Mutating a minibinder against a HEPN AbiU2-like protein

The target is a HEPN AbiU2-like domain-containing protein from Roseobacteraceae.

Target sequence: MTRKQTPGAISGVSLRWHLEIIRENLAHCWVAARLYARLEAVAKQSKYRVAVSHVISDALRAHLVMTMSRIWDHGSNNKDCLSFPNLKQRSDLNLTQDQQALLDRLRTDKTITTMNAIRDSFVAHSLAKLKSEAETPIPGSDLQDFINSCYCLLSDIYESEFDQSLGWGDFGEDLQKWEKLIANLEVD

Starting binder sequence: MTEDERFLVSAFVYAVISNKLEQGESKESAIEELEEGKKTFKEDGLDKMAELLQKYIEELRKAN

Computed backbone of the complex, before any changes:
């Protein structure tokens, strides 16, 4: 009797589910990045700058940082996190040389290391979310390029393993749905 | 109400709801944060944005 190894040793979660969770989190990051970029342009108008940019910007920034940090969380930080680095621990996944190289490059990219430093600032202070690191800029074009590279890696792995398209649509559709809902509530 | 004001409200609602779902919290928890943001909008004189946010909060309470 051959030993029964738990495929996808991460909480007994299938590889397909692991990849689909990463996709879902990436979609959230993409929408948040688009909103953040537009918010920054609007917030430069003086009438909105003080109160609205602090409330809305803080919410979007926190969402983006926490979600992206979860996507790139290490096993040493969270034993069962469904993240890119934890894909390397799966016995049921054999990354190609190109996939491994891209994963390693992305893991050390300045964009994600900056976000991890911001997240660590939140955790180190428990209640503190205002620190110089918490206000570190995240350049919008670098963020979008980073997210696109993450998607390319994810899609390549998914298609290699399942011979199927990952099957997600335009990342901006959820934003448009929210904007239409708000517009429909305001008739004047 | 300007398109920018609509965008600002919708971005806030999106960010709050998405963040709460990420944390596994309830819709009611998200509504509480939206209510706090509405208070801030009113304190800063952004009455039209607060009114729109209130309409969205009411729709969220109806939805299940």

All structures and binding effects here are model predictions, not experimental findings.

The first variant is L8W+N19Y. In the starting binder's first helix, L8 packs against target V42, Y48 and I56, and N19 against target H63. With these mutations, predicted affinity falls. The model cannot place the variant reliably, so its contacts are unknown, though either large ring could crowd the interface.

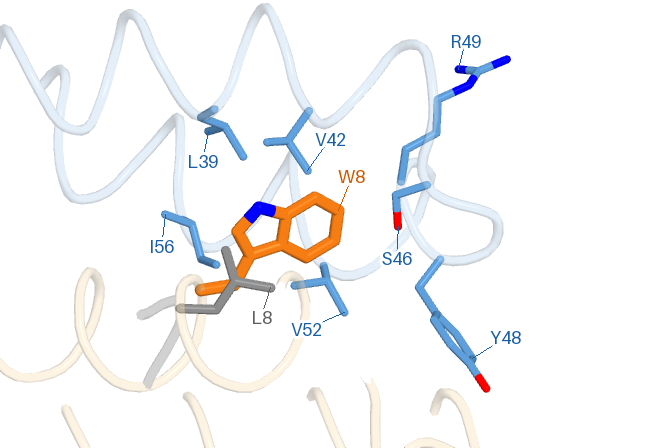
L8W near target V42, Y48 and I56, with the old side chain gray, the new one orange and target residues blue. Throughout, dashed lines are the polar contacts of just the one model drawn; the text goes by what most predictions agree on, which may be fewer bonds.

N19H+Y56R changes N19 again, along with third-helix Y56, which rests on target W178, L181, I182 and L185. Predicted binding after this pair is weaker. No dependable pose emerges. A charged arginine may suit that hydrophobic patch poorly, but the histidine could also be responsible.

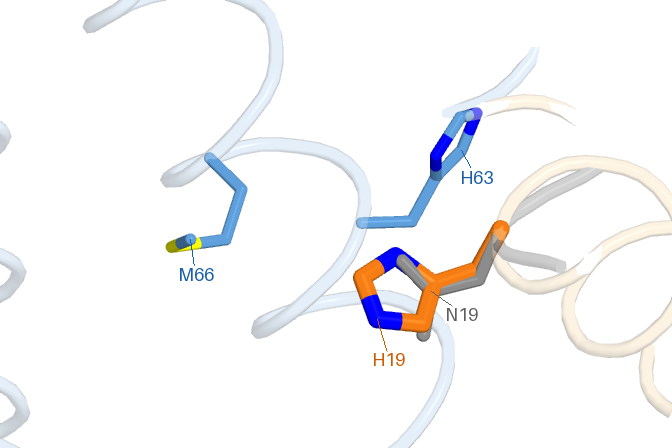
N19H, overlaid on the earlier design's pose, with target H63 and M66.

In E3R+Y14I, binder E3 only grazes target R38, while Y14 lies among target V31, L35, H63 and W178. Judged against the current lead, still the starting design, the pair lowers predicted binding. The pose is again uncertain. Isoleucine may underfill the tyrosine's site, and the new arginine could repel R38.

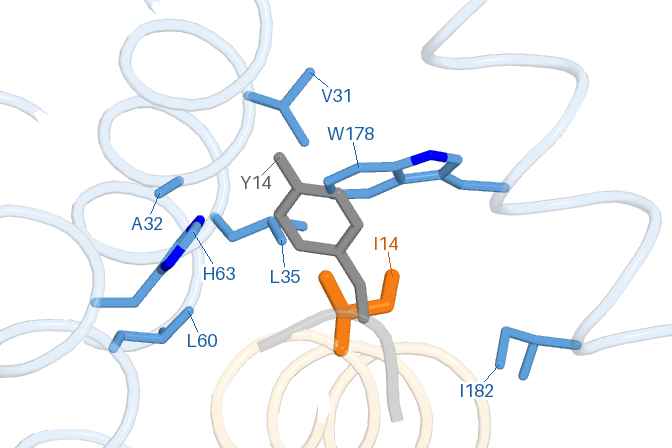
Y14I among target V31, L35, H63 and W178.

Q23N+T40V alters Q23, which brushes target M66 and R70, and second-helix T40, which sits on target V55. The predicted result is a large gain, and this variant becomes the current lead. N23 hydrogen-bonds to target R70, V40 covers target A51 as well as V55, and binder Y14 gains a hydrogen bond to target H28. Valine keeps threonine's shape but swaps its hydroxyl for a methyl, which plausibly suits this nonpolar spot, though the two mutations' shares cannot be separated.

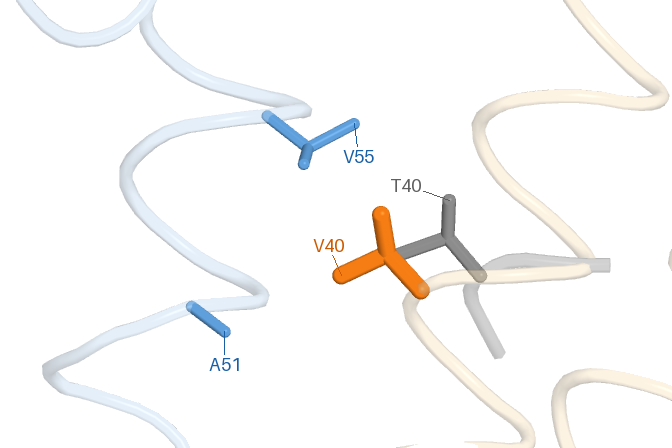
T40V beside target A51 and V55.

A15G+N19F changes A15, which nestles against target A59 and L60, and N19, on target H63. Predicted affinity falls sharply. F19 spreads over target A62, H63 and M66, but G15 hardly reaches the target. Glycine removes a close-fitting methyl and tends to destabilize helices, which may explain the loss, although the other rings tried at position 19 also came in weaker variants.

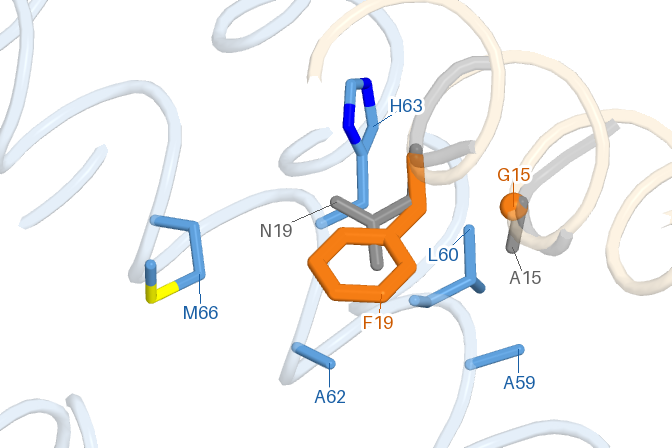
N19F and A15G with target A59, L60, A62, H63 and M66.

E5A+N23T replaces two hydrogen-bonding binder residues: E5, which bonds to and packs against target Y48, and N23, which bonds to target R70. Predicted binding afterwards is about the same, and the lead stays. A5 still touches Y48 and T23 skims R70, but both bonds are gone. Neither appears essential, which hints that the earlier gain did not rest on the N23 bond alone.

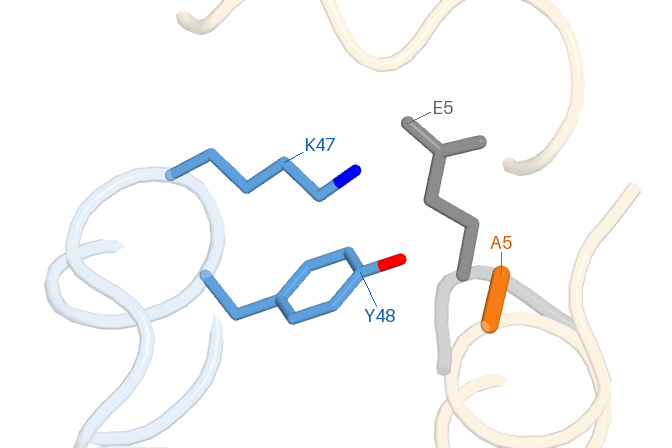
E5A beside target K47 and Y48.

In F7M+S10K, binder F7 lies across target L35, R38, L39 and V42, while S10 has slight contact with target I182. Against the current lead, modelled binding is diminished. Neither new residue keeps a stable contact, and binder L8 loses target V42. The flat ring may anchor this end of the helix better than flexible methionine, or the lysine may displace it.

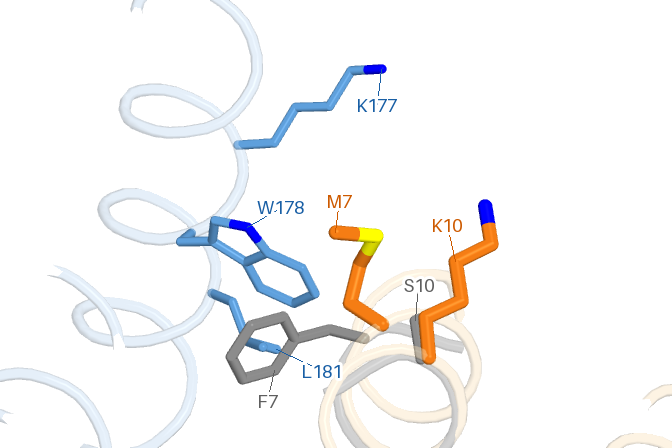
F7M and S10K, with the old binder overlaid on the new pose, and target K177, W178 and L181.

L8V+Y14F trims two side chains. Binder L8 contacts target V42, Y48 and I56, and Y14 hydrogen-bonds to target H28 and H63 while packing against V31, A32, L35, L60 and W178. The prediction is a large loss, with no trustworthy pose. Phenylalanine lacks the hydroxyl for those bonds and valine has less reach than leucine, so either could be the cause.

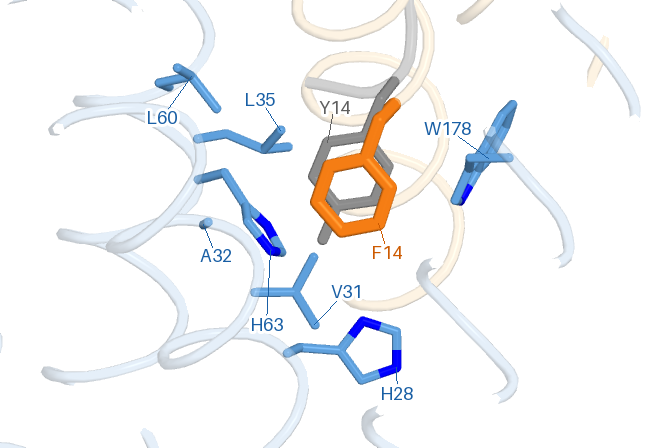
Y14F with target H28, H63, W178 and nearby residues.

E5I+V40M revisits E5, bonded to target Y48, and V40, on target A51 and V55. Predicted affinity drops steeply. I5 touches Y48 without a hydrogen bond and M40 keeps only V55, although binder L8 gains target V52 and binder F41 gains V55. The variant with A5 tolerated losing the same bond, so side-chain shape at one or both positions is a likelier cause.

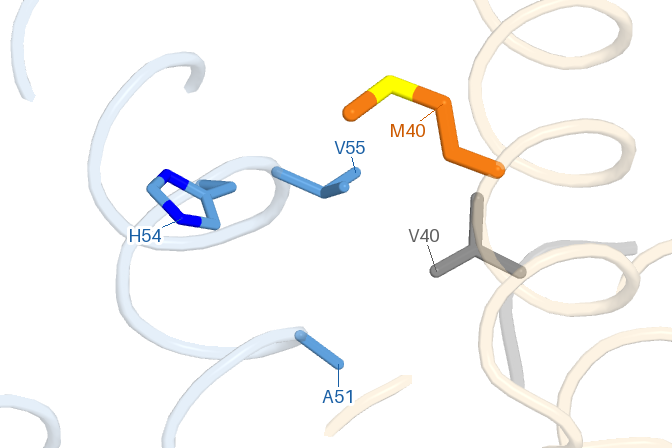
V40M near target A51, H54 and V55.

S18K+K48E changes binder S18, which sits against target H63, and third-helix K48, which has no lasting target contact. Binding after these mutations is predicted to be much weaker. K18 reaches target H63 and W178, E48 stays clear of the target, and binder Y14 loses its bond to target H28. The longer side chain may disturb the tyrosine's site, though the charge reversal could also affect the binder itself.

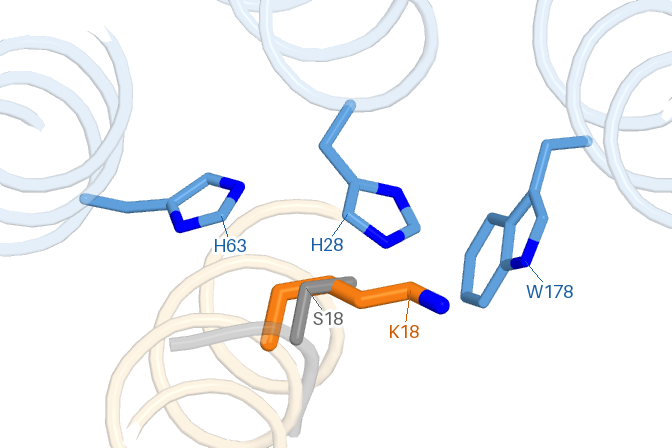
S18K with target H28, H63 and W178.

In E22Y+F41L, binder E22 hydrogen-bonds to target H28 and forms a salt bridge with R70, while binder F41 packs on target V52 and I56. Relative to the current lead, predicted binding is greatly reduced. Y22 keeps a bond to H28 but cannot form the salt bridge, L41 merely brushes target A51, and the bond from binder Y14 to H28 disappears. Lost charge pairing and lost hydrophobic packing may both contribute.

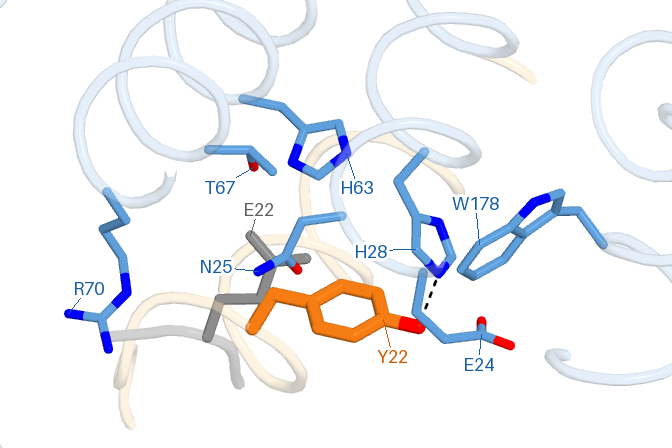
E22Y with target H28, R70 and their neighbors.

T2W+S10L enlarges two lightly engaged binder residues, T2 in the opening loop near target Y48 and S10 near target I182. The computed outcome is a large loss. Without a reliable pose, contacts cannot explain it. Both variants that enlarge S10 fare worse, which may mean there is little room there.

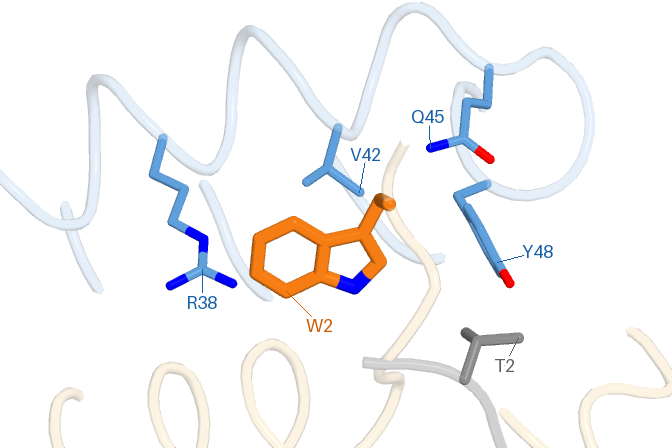
T2W, overlaid on the earlier design's pose, with target R38, V42, Q45 and Y48.

S18T+V40I adds a methyl each to binder S18, on target H63, and V40, on target A51 and V55. Predicted affinity falls sharply. T18 now also presses on target H28, binder Y14 loses its bond to that histidine, and I40 keeps only V55. These changes echo those with K18 and M40, suggesting that both sites have little tolerance for added bulk.

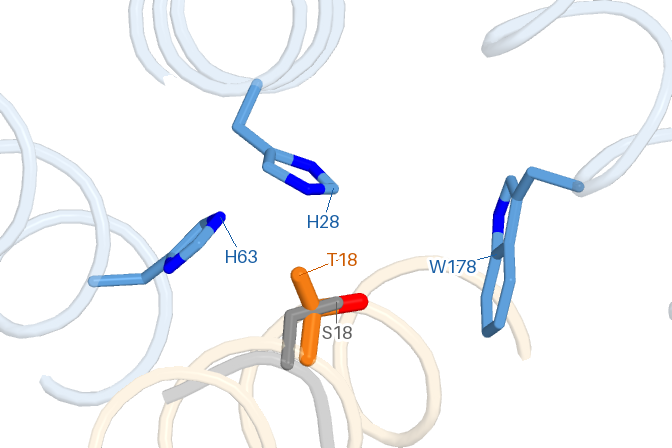
S18T with target H28, H63 and W178.

E5D+D44E shortens one acidic side chain and lengthens another. Binder E5 bonds to target Y48, and D44, in the second helix, lightly touches target A51 and V52. Predicted binding is stronger, and this variant becomes the current lead. D5 preserves both the bond and the packing with Y48, while E44 rests against target V50. The extra methylene may give position 44 useful reach, but neither mutation is tested alone.

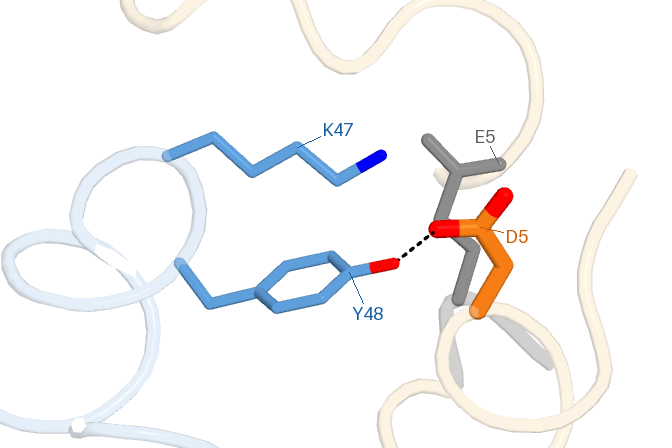
E5D beside target K47 and Y48.

I17Q+E44I changes binder I17, which grazes target L185, and E44, on target V50. Compared with the new lead, the pair greatly weakens predicted binding. Q17 meets target W178 and I44 covers target V50 and A51. Binder R6, S10 and F41 also gain contacts, while binder V13 loses target I182. The contacts do not readily explain so large a loss.

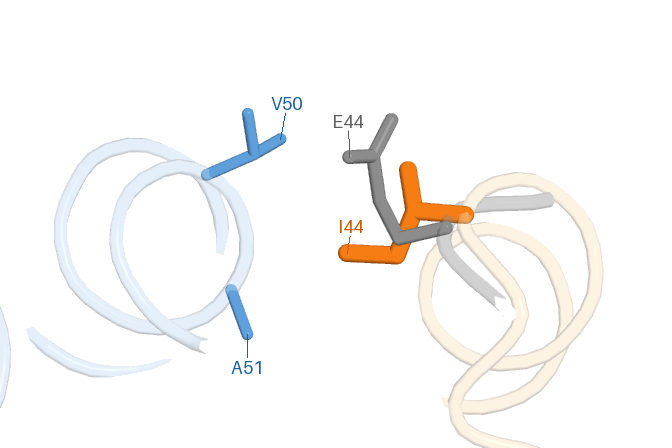
E44I beside target V50 and A51.

F12K+N64S replaces binder F12, which covers target V55, I56 and A59, and the terminal N64, which makes no steady contact. The prediction is a loss. S64 stays free, while K12 hydrogen-bonds to target H54, touches V55 and forms a salt bridge with D58. However, binder L8 loses target I56, V13 loses I182, Y14 loses its bond to H28, and binder E33 comes near the like-charged D58. The new polar contacts probably fail to compensate for the missing ring.

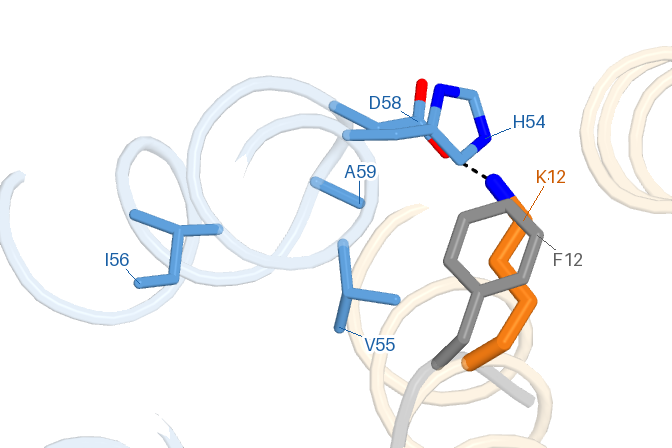
F12K with target H54, V55, I56, D58 and A59.

The best design carries E5D+Q23N+T40V+D44E. It is predicted to bind far better than the start, with a confidently modelled interface.

Final binder sequence: MTEDDRFLVSAFVYAVISNKLENGESKESAIEELEEGKKVFKEEGLDKMAELLQKYIEELRKAN

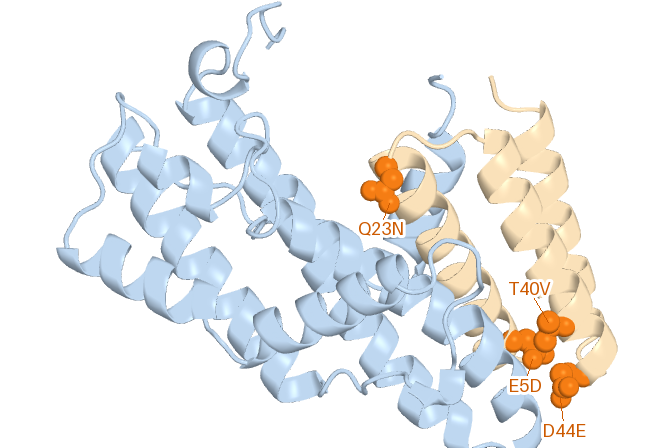
The whole final complex, with the target pale blue, the binder pale orange and the changed side chains as orange spheres.

Because every variant carries two mutations, preferences at single positions remain inferences. The predictions favor a first helix with a closely fitted hydrophobic face: aromatic F7 on target L35, R38, L39 and V42, leucine at 8 against target V42, Y48, V52 and I56, aromatic F12 over target V55, I56 and A59, and small A15 against target A59 and L60. Binder Y14 appears central, packing its ring among target V31, L35, L60 and W178 and hydrogen-bonding to H28 and H63. Beside it, a small serine at 18 and an asparagine at 19 are favored against target H63.

Around this core, the predictions favor compact V40 on target V55, aromatic F41 on target A51 and I56, and Y56 on target I182. Polar residues suit the edges, with binder D5 at target Y48, E44 at target V50, and E22 and N23 at target R70, although the hydrogen bonds from positions 5 and 23 seem dispensable.

The predictions argue against enlarging binder positions 10, 18, 19 or 40, replacing the aromatic anchors, or disturbing the bond from binder Y14 to target H28. Extra contacts are a poor guide on their own, since several variants gain them while losing predicted affinity, and both improvements come from conservative changes in side-chain length or polarity.